# Replacements in a nanobody against a DnaJ domain-containing protein

Target, a DnaJ domain-containing protein from Bacteria: MPVPSRDADAYAVLGVEPSASQDEIRRAYRRRVRDAHPDMGGSADAFQAVRDAFEAVGDPESRARYERTRVR

Starting nanobody, the first parent sequence, numbered sequentially along the chain: QVQLQESGGGLVQAGGSLRLSCAASGSTFSLFWMGWYRQAPGKEREQVAGILDDGSTFYADSVKGRFTISRDNDTVYLQMNSLKPEDTAVYYCAADKFSDYRGGGLERYWGQGTQVTVSS

No binding has been measured for anything described here; the structures and the effects are all computed predictions.

## F58K, G105H and R108L

Q: In the parent sequence, CDR2 Phe58 packs against the target's Met40 and Gly41. In CDR3, Gly105 lightly touches target Tyr29 and Phe54, and Arg108 forms a salt bridge with target Asp39. Is the mutant with F58K, G105H and R108L predicted to be the better binder here?

A: No, it is predicted worse, and the parent sequence stays. The modelled pose shifts. Lys58 keeps Met40 only, His105 finds no steady partner, and Leu108 just grazes Asp39. Losing the charge pair with Asp39 is a likely contributor, since leucine is uncharged.

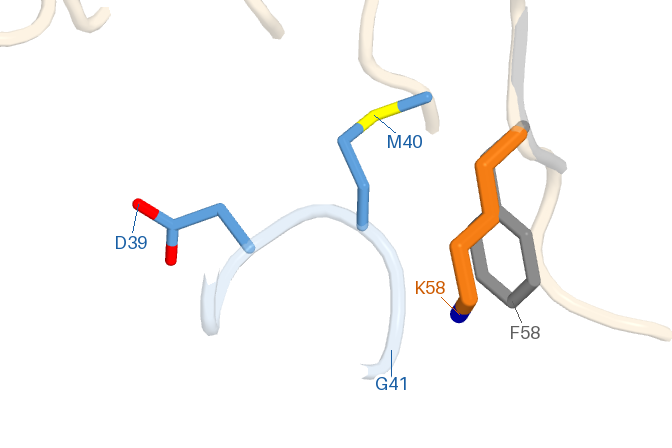
F58K near target Asp39, Met40 and Gly41, with the old side chain gray, the new one orange, the target's residues blue, and the old binder laid onto the new pose. Here and below, any dashes link polar atoms that lie close in one sampled model; only those that persist from model to model count as bonds in the text.

## W33F, L52I and F98S

Q: CDR1 Trp33 packs on target His37, Asp39 and Met40; CDR2 Leu52 packs on Met40; CDR3 Phe98 packs on target Tyr29, Arg30 and Val33. Describe the predicted binding consequence of W33F, L52I and F98S together.

A: Decline, and a large one, so the parent sequence is kept. The model gives no trustworthy placement, so no new contacts can be read. Serine is small and polar, and probably cannot replace Phe98's greasy surface, but the three replacements are not separated.

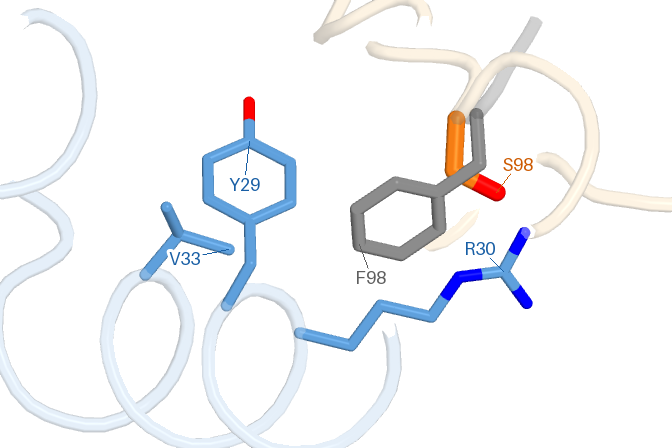
F98S near target Tyr29, Arg30 and Val33, with the mutant laid onto the parent's pose.

## D53Q, T57M and F58G

Q: All three positions lie in CDR2. Asp53 forms a salt bridge with target Arg34, Thr57 brushes Met40, and Phe58 packs on Met40 and Gly41. For the D53Q, T57M and F58G mutant, what is the direction of any predicted change in binding?

A: Sharply downward: binding is predicted to deteriorate, and the parent sequence remains. The binding pose is too uncertain to interpret. Glutamine has no charge to offer Arg34 and glycine has no side chain to cover Met40, so either loss may matter.

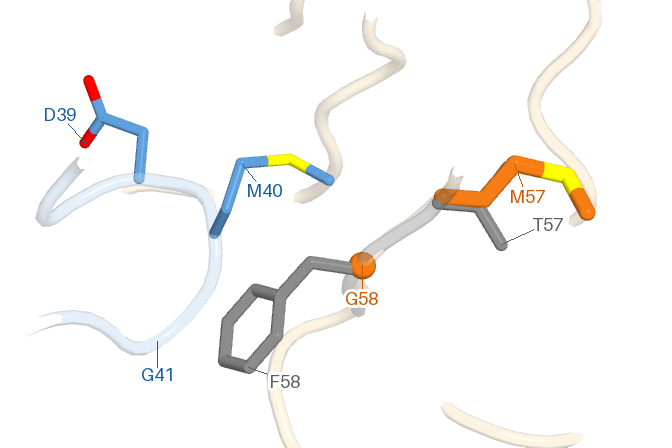
F58G and T57M near target Asp39, Met40 and Gly41, with the mutant laid onto the parent's pose.

## F32I, F58Y and F98L

Q: CDR1 Phe32 packs on target Val33 and Arg34, CDR2 Phe58 on Met40 and Gly41, and CDR3 Phe98 on Tyr29, Arg30 and Val33. Label the F32I, F58Y and F98L mutant as gain, loss or neutral for predicted binding.

A: Gain; this mutant becomes the parent sequence. Ile32 keeps Arg34 but not Val33, while Tyr58 and Leu98 keep their predecessors' partners. Binder Asp100 now pairs with target Arg30, while Asp54 loses its salt bridge with Arg34. The new charge pair may help, though no single replacement can take the credit.

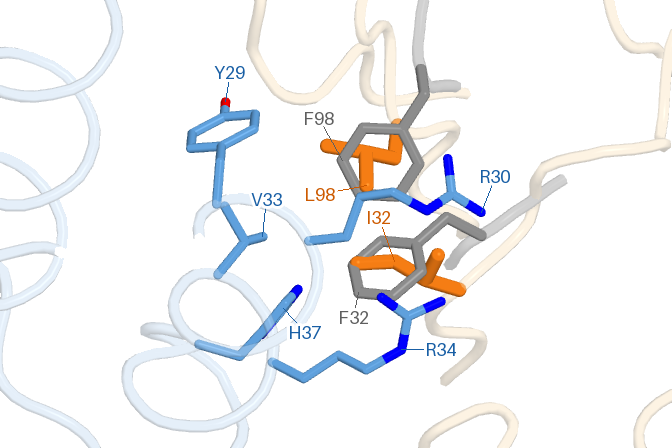
F98L and F32I near target Tyr29, Arg30, Val33, Arg34 and His37.

## I32F, W33F and L98F

Q: Ile32 packs on target Arg34, Trp33 on His37, Asp39 and Met40, and Leu98 on Tyr29, Arg30 and Val33. Is the I32F, W33F and L98F mutant predicted to be the better binder?

A: Yes, predicted better, and it is carried forward. Phe32 regains Val33, while Phe33 and Phe98 keep all the partners of the residues they replace. Asp54 again pairs with Arg34, and binder Asp96 no longer sits uncomfortably near the like-charged Asp39. That relief may contribute, but the replacements are not tested singly.

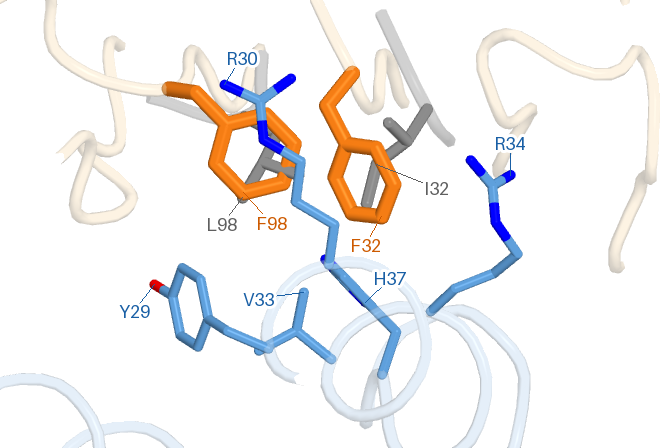
L98F and I32F near target Tyr29, Arg30, Val33, Arg34 and His37.

## G50L, D96G and G105N

Q: CDR2 Gly50 lies lightly against target Asp39 and Met40. In CDR3, Asp96 hydrogen-bonds to His37, and Gly105 skims Tyr29 and Phe54. What do G50L, D96G and G105N do to predicted binding?

A: Decline, by a wide margin; the parent sequence is unchanged. No dependable complex emerges from which to list contacts. Gly96 has no side chain to bond with His37, which may be part of the trouble.

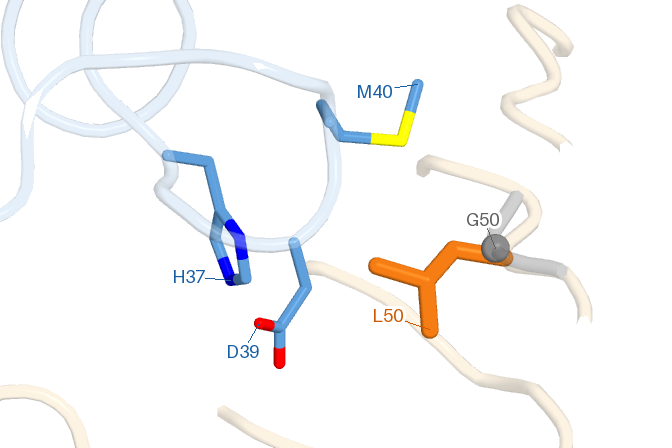
G50L near target His37, Asp39 and Met40, with the mutant laid onto the parent's pose.

## F33T, Y58M and F98Y

Q: Phe33 packs on target His37, Asp39 and Met40, Tyr58 on Met40 and Gly41, and Phe98 on Tyr29, Arg30 and Val33. In which direction is binding predicted to move with F33T, Y58M and F98Y?

A: Far downward, so the mutant is dropped. Its placement on the target is unreliable, leaving the new contacts unknown. Threonine is smaller and more polar than phenylalanine and probably covers Met40 less well, but the effects of the three remain mixed.

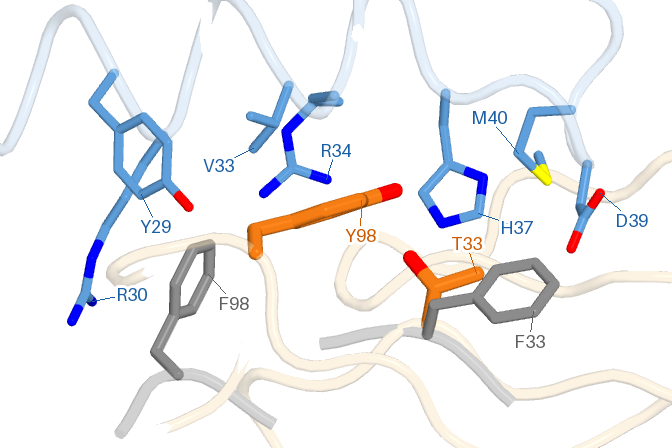
F98Y and F33T near target Tyr29, Arg30, Val33, Arg34, His37, Asp39 and Met40, with the mutant laid onto the parent's pose.

## F32Y, G50P and I51P

Q: Phe32 packs on target Val33 and Arg34; in CDR2, Gly50 lightly meets Asp39 and Met40, and Ile51 lightly meets Met40. Gain, loss or neutral: which label fits the predicted binding of F32Y, G50P and I51P?

A: Loss, and a heavy one; the parent sequence holds. The model cannot settle the complex. Two adjacent prolines stiffen the backbone and may distort CDR2, though F32Y is not cleared of blame.

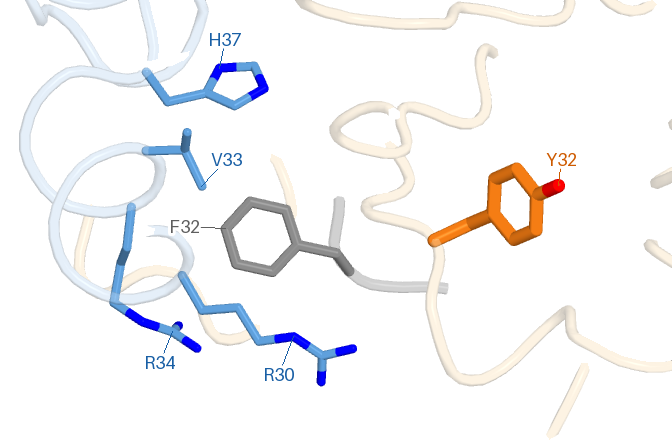
F32Y near target Arg30, Val33, Arg34 and His37, with the mutant laid onto the parent's pose.

## G50Y

Q: Gly50, in CDR2, makes only slight contact with target Asp39 and Met40. Is the G50Y mutant, with this single replacement, predicted to be the better binder?

A: No, predicted far worse, and the parent sequence stays. Again there is no pose firm enough to read. Here the effect belongs to one residue: a bulky tyrosine probably does not fit where glycine sits close to the target.

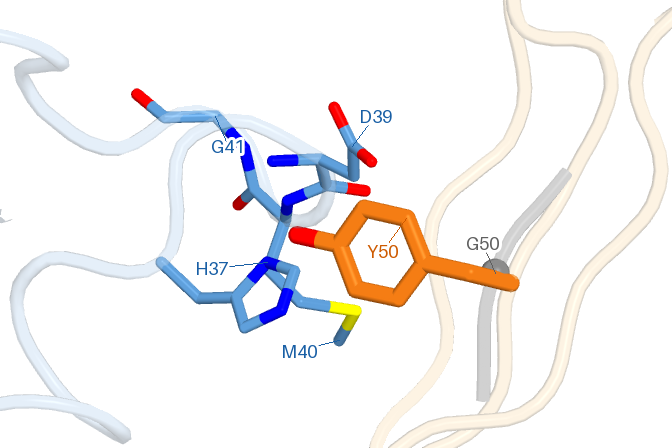
G50Y near target His37, Asp39, Met40 and Gly41, with the mutant laid onto the parent's pose.

## F32I, Y58R and G104N

Q: Phe32 packs on target Val33 and Arg34, Tyr58 on Met40 and Gly41, and CDR3 Gly104 skims Tyr29 and Phe54. Describe the predicted effect of F32I, Y58R and G104N on binding.

A: Decline; the mutant is set aside. Ile32 only grazes Val33, Arg58 keeps both partners, and Asn104 touches Phe54 alone. Asp54 also loses its salt bridge with Arg34. The thinner cover from Ile32 may contribute.

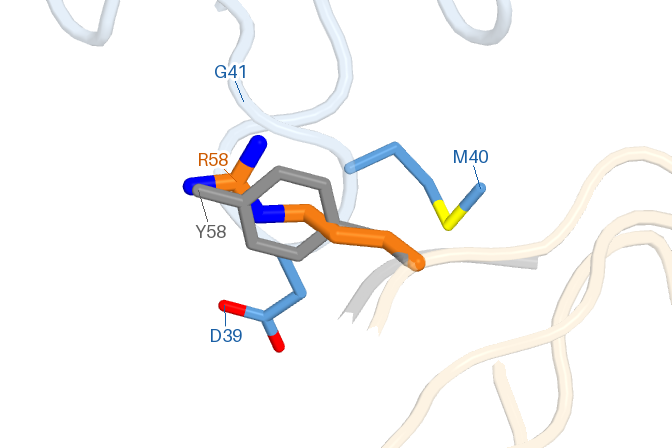
Y58R near target Asp39, Met40 and Gly41.

## D54I, Y58H and R102P

Q: CDR2 Asp54 forms a salt bridge with target Arg34, Tyr58 packs on Met40 and Gly41, and CDR3 Arg102 lightly touches Phe54, Gly58 and Asp59. For D54I, Y58H and R102P, which way is binding predicted to go?

A: Upward: binding is predicted to improve, and this mutant becomes the parent sequence. Ile54 merely brushes Arg34, His58 keeps Met40, and Pro102 lightly touches Arg26, Phe54 and Gly58. Elsewhere, Phe32 reaches His37, Phe98 adds Arg34, and Tyr101 hydrogen-bonds to Asp59. These gains may outweigh the lost charge pair, but the replacements' shares are unknown.

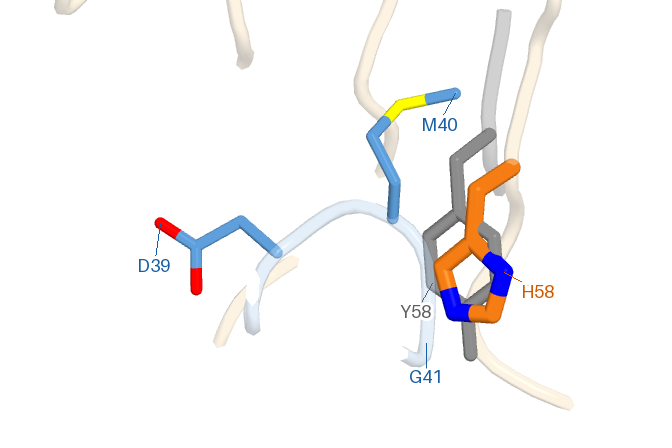
Y58H near target Asp39, Met40 and Gly41.

## G50D, G105K and R108K

Q: Gly50 lightly touches target Asp39 and Met40, Gly105 skims Tyr29 and Phe54, and Arg108 holds a salt bridge with Asp39. Label the G50D, G105K and R108K mutant as gain, loss or neutral for predicted binding.

A: Loss, and a large one, so the parent sequence is retained. The modelled complex is too doubtful to yield contacts. Asp50 would put a negative charge near Asp39, a plausible source of repulsion, but this set does not isolate it.

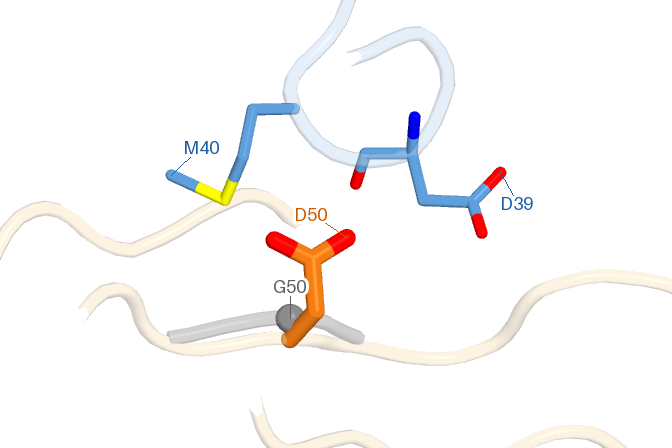
G50D near target Asp39 and Met40, with the mutant laid onto the parent's pose.

## T57S, S99P and P102S

Q: CDR2 Thr57 grazes target Met40. In CDR3, Ser99 grazes Arg30, and Pro102 lightly touches Arg26, Phe54 and Gly58. Is the T57S, S99P and P102S mutant predicted to be the better binder?

A: No, predicted far worse; it is not carried forward. Ser57 still grazes Met40, Pro99 moves to Tyr29, and Ser102 has no steady partner. Tyr37 stops packing on Asp39, and the Leu106 backbone loses its hydrogen bond to Tyr29, although Ile54 and Tyr101 gain packing. These changes do not fully explain so large a drop.

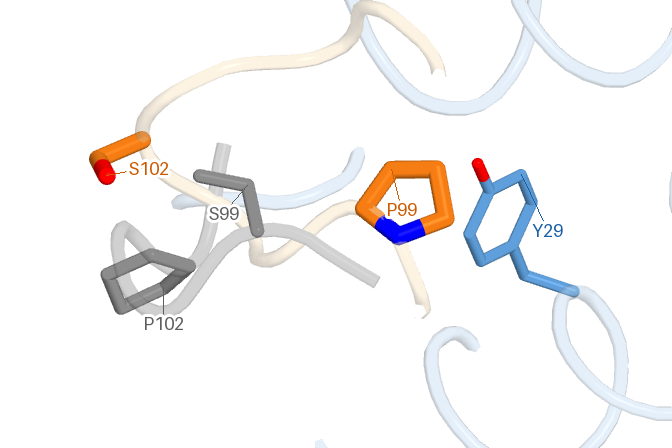
S99P and P102S near target Tyr29, with the old binder laid onto the new pose.

## L106I

Q: CDR3 Leu106 packs on target Phe47 and Arg51, and its backbone hydrogen-bonds to Tyr29. What is the predicted consequence of L106I for binding?

A: None, or nearly so; the parent sequence stays. Ile106 packs on Tyr29, Val33 and Phe47. Ile54 gains packing on Arg34, while Tyr101 loses its hydrogen bond to Asp59. Leucine and isoleucine are similarly sized and greasy, which probably explains the near-tie.

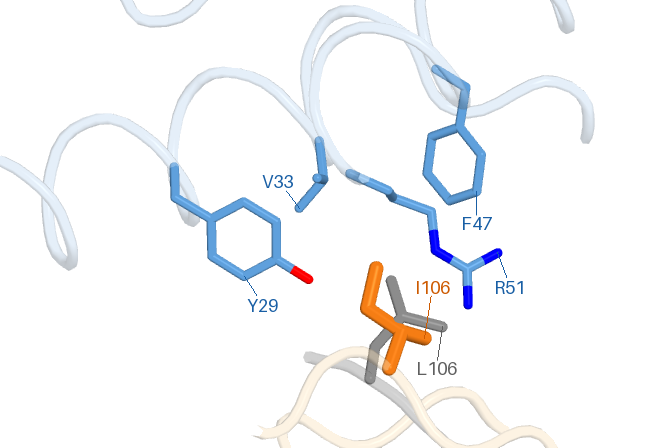
L106I near target Tyr29, Val33, Phe47 and Arg51.

## G105D

Q: Gly105, in CDR3, only skims target Tyr29 and Phe54. For the single replacement G105D, what is the direction of any predicted change in binding?

A: Upward: binding is predicted to improve, and the mutant becomes the parent sequence. Asp105 hydrogen-bonds to Tyr29 and forms a salt bridge with Arg51, while Phe32 gives up His37. The negative charge facing a positive arginine is the likely reason, and no other replacement shares the credit.

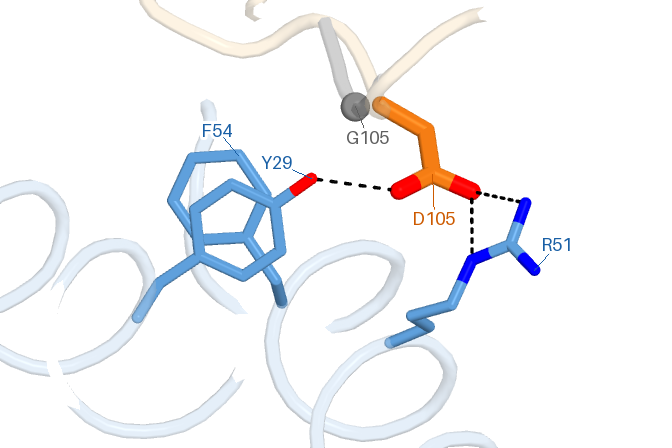
G105D near target Tyr29, Arg51 and Phe54.

## S30L, G103L and G104A

Q: CDR1 Ser30 brushes target Arg30. In CDR3, Gly103 lightly touches Phe54, Gly58 and Asp59, and Gly104 skims Tyr29 and Phe54. Gain, loss or neutral: how is the S30L, G103L and G104A mutant predicted to bind?

A: Loss, and a large one; the parent sequence stands. Leu30 has no steady partner, Leu103 only grazes Phe54, and Ala104 packs on Phe54. Hydrogen bonds from Tyr101 to Asp59 and Asp105 to Tyr29 disappear, as does Phe98's packing on Arg34. Added bulk in the glycine stretch may disturb its polar neighbours.

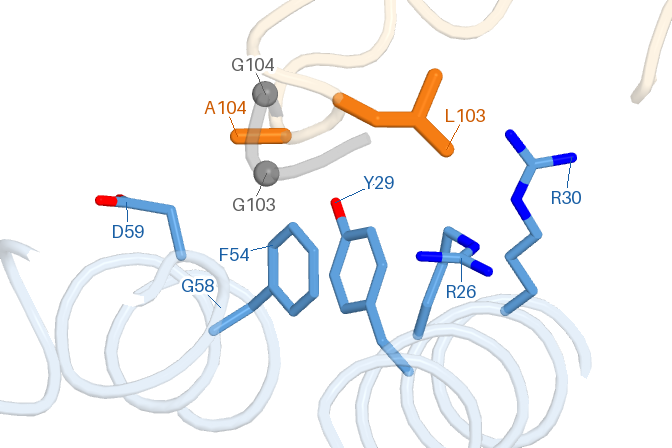
G104A and G103L near target Arg26, Tyr29, Arg30, Phe54, Gly58 and Asp59.

## The overall best

The G105D mutant is the overall best, predicted far better than the starting nanobody. It differs from the start by W33F, D54I, F58H, R102P and G105D.

Final sequence: QVQLQESGGGLVQAGGSLRLSCAASGSTFSLFFMGWYRQAPGKEREQVAGILDIGSTHYADSVKGRFTISRDNDTVYLQMNSLKPEDTAVYYCAADKFSDYPGGDLERYWGQGTQVTVSS

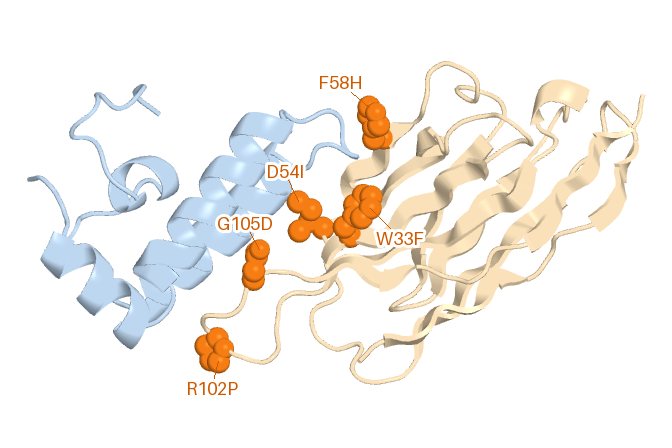
The whole final complex, with the target pale blue, the binder pale orange, and the side chains that differ from the start shown as orange spheres.

## What this target wants from a binder

The predictions favor greasy side chains over the target's Tyr29, Val33 and Phe47. Phe98 and Leu106 do this work in the final design; isoleucine serves about equally well at 106, and leucine appears at 98 in one improved set. At 32 and 33, phenylalanine faces Val33, Arg34, His37 and Met40, and the sets placing isoleucine at 32 give mixed results.

Charges should oppose. Asp53 suits Arg34, Arg108 suits Asp39, and Asp105 suits Arg51, the last being the clearest lesson because it is tested alone. Asp96 and Tyr101 add hydrogen bonds to His37 and Asp59.

Position 58, over Met40, appears in improved sets as tyrosine and then histidine, while sets with lysine, arginine, glycine or methionine fare worse. Gly50 is best left alone: tyrosine fails there by itself, and every set that changes it is predicted far worse. Bulk at 103 and 104, and serine at 98, are also best avoided, though those warnings come from grouped replacements and remain tentative.